Q: The target is a bacterial DUF302 domain-containing protein: MEQPDFSYTVTTARDFEAAVKAVEEATAAQGMKVQHVHDVQATLRSKGYDSDPLKIIEICNARYAHEVLAKDILISLMMPCKINVYVRDGKTYISALRPTMLAQFFPHARLEEVAREVDTKIRTIVEAAR

The starting nanobody, numbered sequentially along its chain, is: QLQLQESGPGLVKPSETLSLTCTVSGGSREPDAIEWGWIRQPPGKGLEWIGHIDDLEITYYNPSLENRVTISVDTSKNQFSLKLSSVTAADTAVYYCARADFFISGNKLELKIYRGQGTLVTVSS

Backbone model:
Amino acid sequence: MEQPDFSYTVTTARDFEAAVKAVEEATAAQGMKVQHVHDVQATLRSKGYDSDPLKIIEICNARYAHEVLAKDILISLMMPCKINVYVRDGKTYISALRPTMLAQFFPHARLEEVAREVDTKIRTIVEAAR
Amino acid sequence: QLQLQESGPGLVKPSETLSLTCTVSGGSREPDAIEWGWIRQPPGKGLEWIGHIDDLEITYYNPSLENRVTISVDTSKNQFSLKLSSVTAADTAVYYCARADFFISGNKLELKIYRGQGTLVTVSS
């Protein structure tokens, strides 16, 4: 396998709100919690900007969070893990940053094992929701 | 090359609001995305994440603090701030500001992280 992109991005035949719900359900099925869902379109509209639908779905697991933050607190700037659902050019996308990128950004923190574990869960969620 | 400097009162009374500002100076390369954050270290304890805000002003807070914390950014002043309401002695800590700059080139993502020197805030009754 060659070097993967820094994100998983897939299209879905589900409409926008159905895709959001599918991500939330798949997250719970993987033993992770949806912490917040940010409606970016509504936020931008409140600031006077038009945009296509985008929701950022914060997902967390307390054990993973505790483990990575104990290794380097600045990892918090990359947290929580997020799965985004957005519309562009009439298509609905589900996208997530790959957690394995943390190992590249924080090489001293020895994150490879935990990042791989979370990466597998994120990929499973995205594929189940598509 | 970027430098971050915390400023604000070092002493805050219980039940009041802790307020800190971080001033960003220097730098030359324009990032594709920025996050501004705050962390703290209570005396004799480990570092604790407080939260961060992105350049769309979406905030991500530590759930244990989210009802009391506000992070904001003023890019016209190259400053971002922390407000923590209803403080108690448990909020005594060294507070650090931090910033992450993201650079995207094709399918590659590069990250640069900056942290301030830290400032002690004591909550004293």

A: Every structure and binding outcome here is computed from a modelled interface, not measured.

Q: Is Tyr60→Phe, in the binder's CDR2, likely to strengthen binding?

A: No, it is probably neutral, so Tyr60 stays. Both rings lie against target Glu58, Pro80 and Lys82, and phenylalanine also meets His38. The hydroxyl seems to add little.

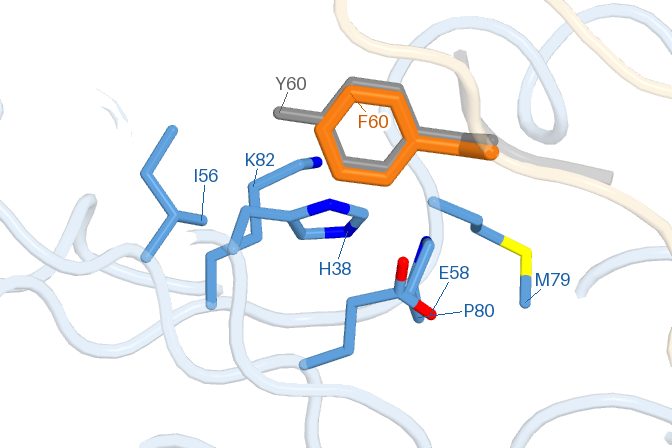
Tyr60→Phe, with the old side chain gray, the new one orange, and target residues including His38, Glu58, Pro80 and Lys82 blue. The close-ups each come from a single predicted structure, whose polar contacts are dashed; the text follows the consensus of the predictions, so the two can differ.

Q: Does Glu35→Val, in CDR1, strengthen binding?

A: Yes, predicted binding improves, and this becomes the parent sequence. Glutamate only grazes target Leu77, whereas valine packs against it. A compact nonpolar group probably suits that leucine better than a charge does.

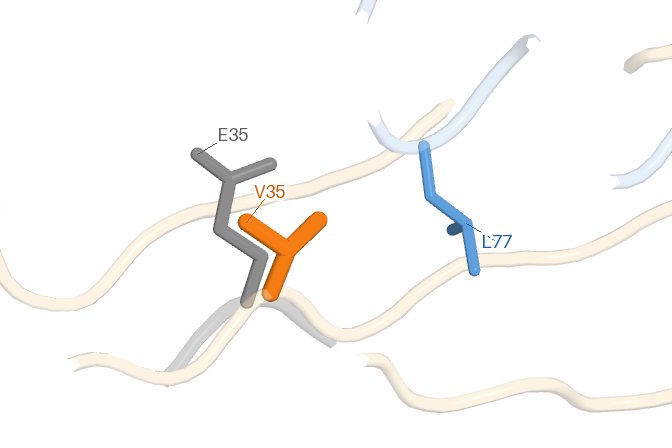
Glu35→Val beside target Leu77.

Q: Does Val35→Phe reduce binding?

A: Yes, it is predicted to, so valine stays. Both residues contact target Leu77, which leaves the loss unexplained, though the ring may be too bulky.

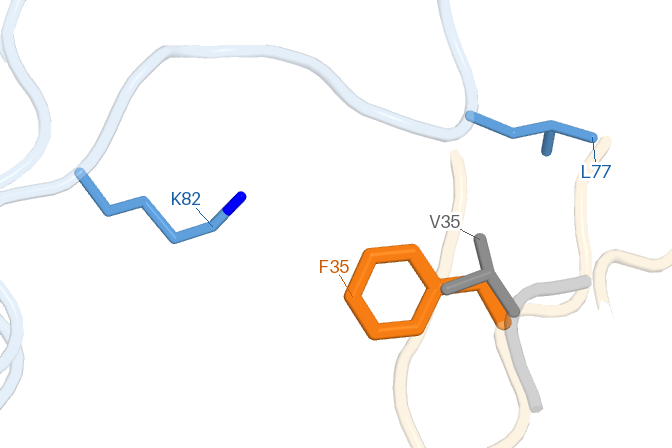
Val35→Phe with target Leu77 and Lys82.

Q: Is Ala98→Thr + Leu111→Ile, both in CDR3, a gain or a loss?

A: A predicted loss, and neither is kept. Threonine settles against target Leu74 and Leu77, which alanine hardly reaches. Isoleucine retains target Met78 and Phe105 but loses Phe106. That may matter, but this step cannot separate the two mutations.

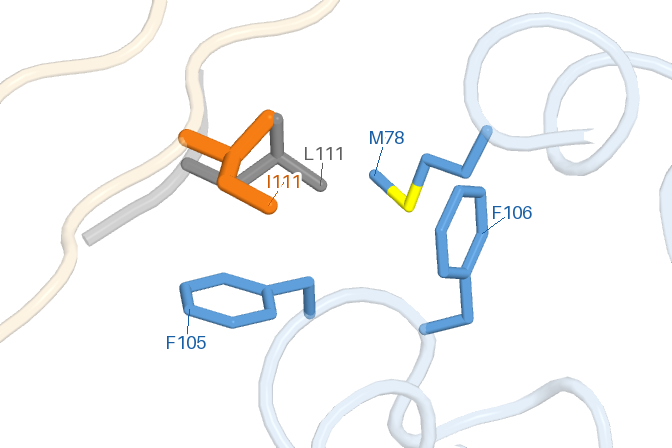
Leu111→Ile with target Met78, Phe105 and Phe106.

Q: Is Trp36→Arg + Ile58→Phe likely to strengthen binding?

A: Yes, the model favors it, and both enter the parent sequence. Position 36, in CDR1, makes no lasting target contact with either side chain. In CDR2, isoleucine touches only target His38, while phenylalanine also covers Val40 and Thr43. Wider packing is a plausible cause, though neither mutation can be credited alone.

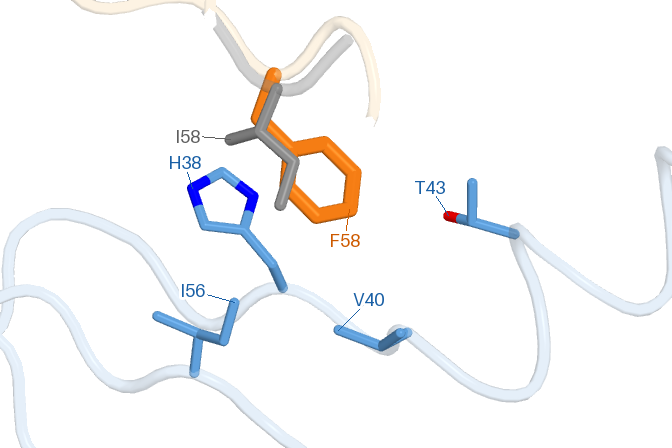
Ile58→Phe with target His38, Val40 and Thr43.

Q: Does Leu111→Tyr strengthen binding?

A: No, predicted binding gets much weaker, so leucine stays. Both side chains meet target Met78, Phe105 and Phe106, so no missing partner explains it. This greasy patch may tolerate a larger, hydroxyl-tipped ring poorly.

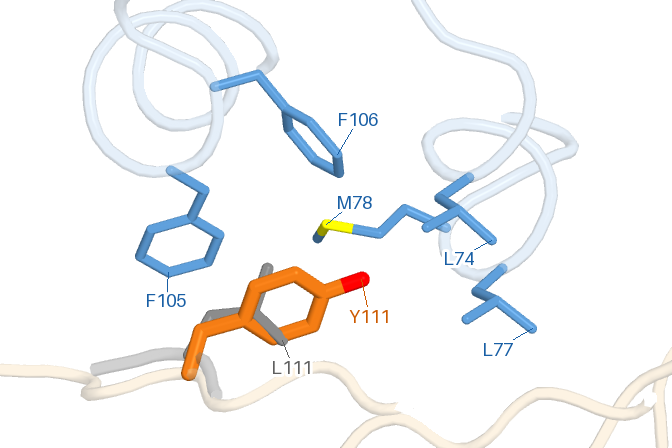
Leu111→Tyr among target Met78, Phe105 and Phe106.

Q: Does Gly37→Leu, in CDR1, reduce binding?

A: Yes, sharply in the prediction, and glycine is retained. Leucine presses on target Leu77, which glycine merely brushes. Binder Ile113 also gains Leu77, but binder His52 loses it, and binder Leu111 leaves target Met78. The added bulk seems to disturb the surrounding fit.

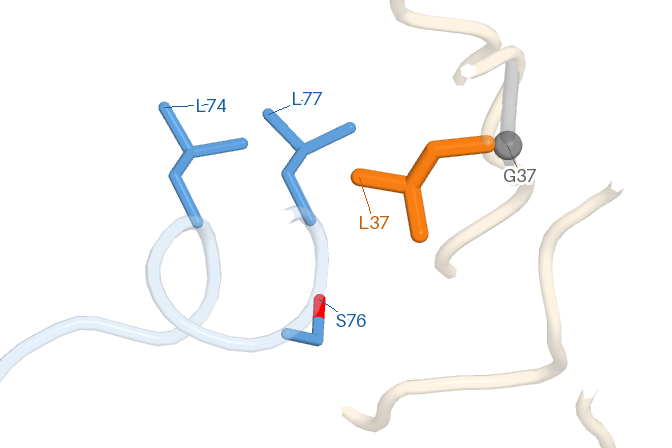
Gly37→Leu near target Leu74, Ser76 and Leu77.

Q: Would you call Phe58→Leu a gain or a loss?

A: A wash in the model, so Phe58 stays. Leucine keeps target His38 and gives up Val40 and Thr43. Those extra contacts therefore look dispensable, which weakens them as an explanation for the earlier paired gain.

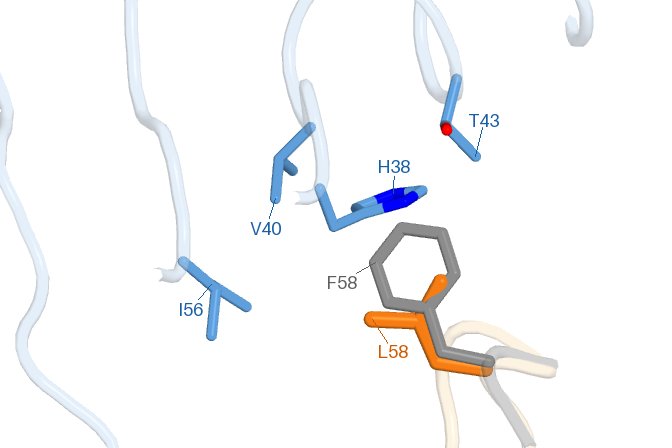
Phe58→Leu with target His38, Val40 and Thr43.

Q: Is His52→Tyr, in CDR2, likely to strengthen binding?

A: No, it is expected to weaken it greatly, and histidine remains. Histidine hydrogen-bonds to the backbone of target Ser76 and Met79 and rests on Leu77. Tyrosine touches all three and keeps the Met79 bond, but trades the Ser76 bond for one to target Lys82. Binder Tyr60 and Ala98 gain target His38 and Leu77 respectively, while binder Leu111 loses target Met78. The new contacts apparently cannot replace histidine's fit against the backbone.

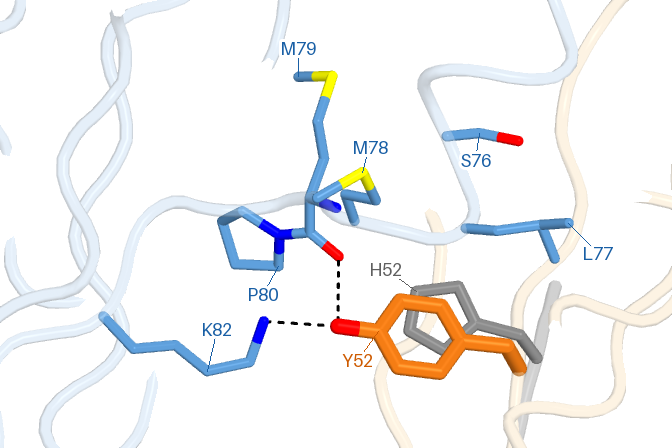
His52→Tyr with target Ser76, Leu77, Met79 and Lys82.

Q: Does Glu110→Tyr, in CDR3, strengthen binding?

A: No, computed binding gets weaker, so glutamate stays. Either residue only skims target Phe105, and the contacts offer no explanation.

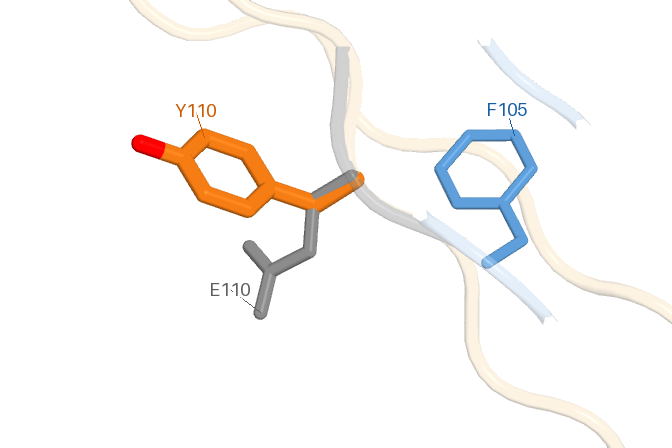
Glu110→Tyr beside target Phe105.

Q: Does His52→Leu + Phe58→His reduce binding?

A: Yes, predicted binding falls steeply, and both are dropped. The variant has no reliable modelled placement, so its contacts are unknown. Leucine's side chain cannot hydrogen-bond to target Ser76 and Met79, and histidine is more polar than the phenylalanine lying on target His38, Val40 and Thr43. Either mutation could be responsible.

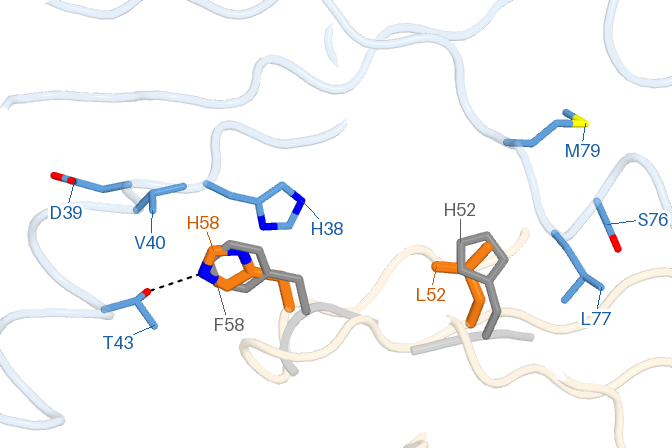
His52→Leu + Phe58→His with target His38, Val40, Thr43, Ser76, Leu77 and Met79.

Q: Is Gly37→Ala a gain or a loss?

A: A large predicted loss, so glycine stays. Like glycine, alanine scarcely reaches target Leu77. Yet binder Ile113 gains that leucine, binder Leu111 loses target Met78, and binder Lys108 loses its salt bridge to target Asp5. Together with the leucine variant, this suggests that even a methyl group here unsettles the interface.

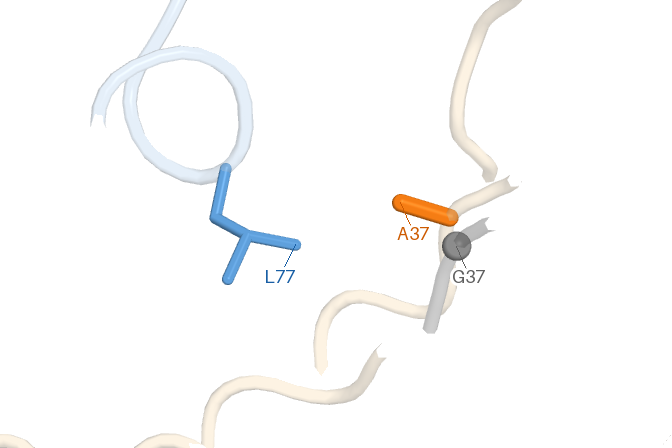
Gly37→Ala beside target Leu77.

Q: Is Ala100→Lys, in CDR3, likely to strengthen binding?

A: No, it is predicted to weaken it severely, and alanine is kept. Alanine sits against target Leu77, while the lysine variant cannot be positioned with confidence. A long, charged chain is probably hard to accommodate on this nonpolar surface.

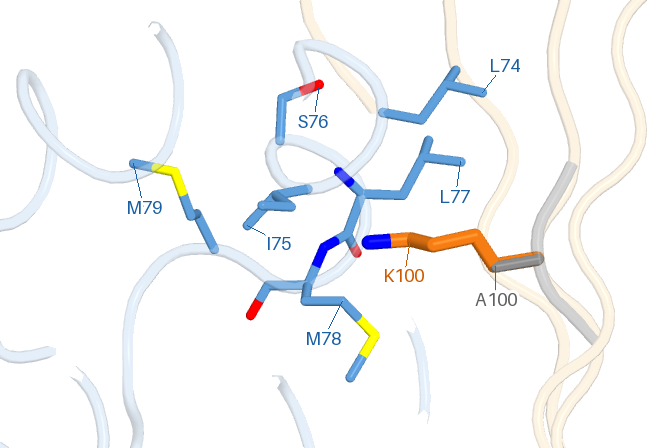
Ala100→Lys laid onto the parent's pose, with target Leu74 through Met79.

Q: Does Phe102→Ala, also in CDR3, strengthen binding?

A: No, modelled binding gets far weaker, so phenylalanine stays. Its ring lies on target Met78, whereas alanine holds no stable contact. Binder Ile34 and Ala98 pick up target Met78 and Leu77 respectively, and the salt bridge from binder Lys108 to target Asp5 disappears. Aromatic rings pack well with methionine, and the new contacts seem a poor substitute.

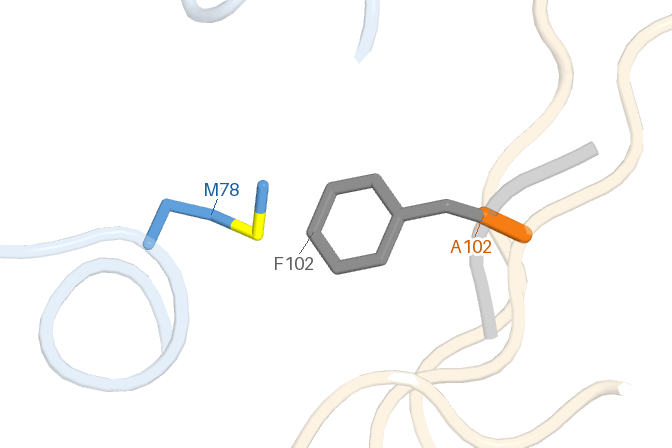
Phe102→Ala beside target Met78.

Q: Does Phe58→Ser reduce binding?

A: Yes, heavily in the prediction, so the parent sequence stands. No dependable bound structure emerges to compare with phenylalanine's packing on target His38, Val40 and Thr43. Since leucine is tolerated, the position probably needs hydrophobic bulk, though not necessarily a ring.

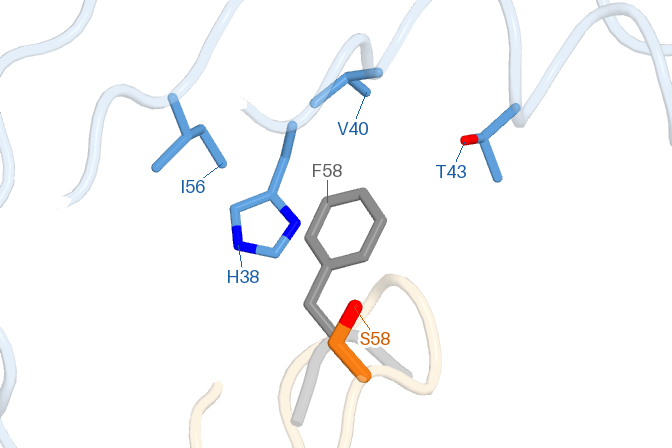
Phe58→Ser with target His38, Val40 and Thr43.

Q: In your view, is Tyr60→Asn a gain or a loss?

A: A predicted gain, and it is carried forward. In the current parent sequence, tyrosine rests on target Met79 and Pro80. Asparagine instead hydrogen-bonds to target Gln35 and Glu58. A short amide seems to suit these polar partners better than a ring, consistent with phenylalanine making little difference.

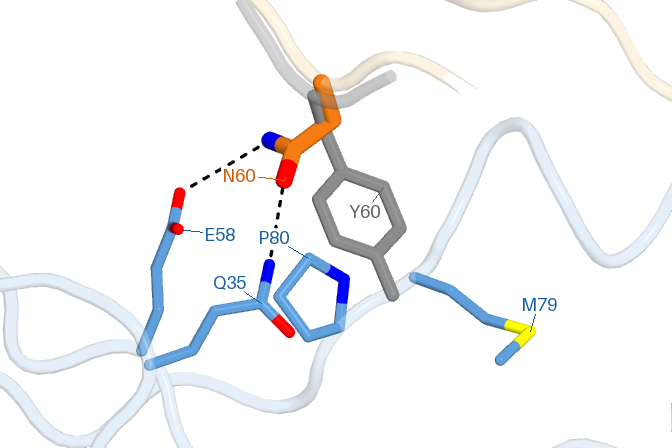
Tyr60→Asn with target Gln35, Glu58, Met79 and Pro80.

Q: Which design is best overall?

A: The one with Glu35→Val + Trp36→Arg + Ile58→Phe + Tyr60→Asn, which has a confidently modelled interface and is predicted to bind far better than the start: QLQLQESGPGLVKPSETLSLTCTVSGGSREPDAIVRGWIRQPPGKGLEWIGHIDDLEFTNYNPSLENRVTISVDTSKNQFSLKLSSVTAADTAVYYCARADFFISGNKLELKIYRGQGTLVTVSS

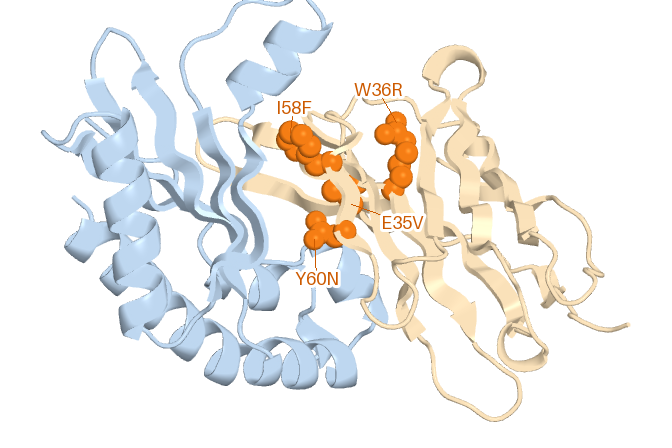
The final complex, with the target pale blue, the binder pale orange, and side chains that differ from the start as orange spheres.

Q: What does this target want from a binder?

A: The predictions favor closely sized nonpolar side chains around target Leu77, Met78, Phe105 and Phe106. On the binder, that means compact Val35 and Ala100 against the leucine, aromatic Phe102 on the methionine, Leu111 on the phenylalanines, and no side chain at Gly37. They also favor a sizeable hydrophobic residue at binder position 58, against target His38.

Polar groups are favored where they find partners: binder His52 at the backbone of target Ser76 and Met79, and binder Asn60 at target Gln35 and Glu58. The model also places the binder's framework Ile39, Leu47 and Trp49 on target Ile73, and its Asn107 and Lys108 at target Asp5, though no step tests these.

The predictions argue against added bulk at binder position 37, a ring at 35, tyrosine at 52 or 111, lysine at 100, and small residues at 58 or 102. Extra contacts alone do not ensure better predicted binding.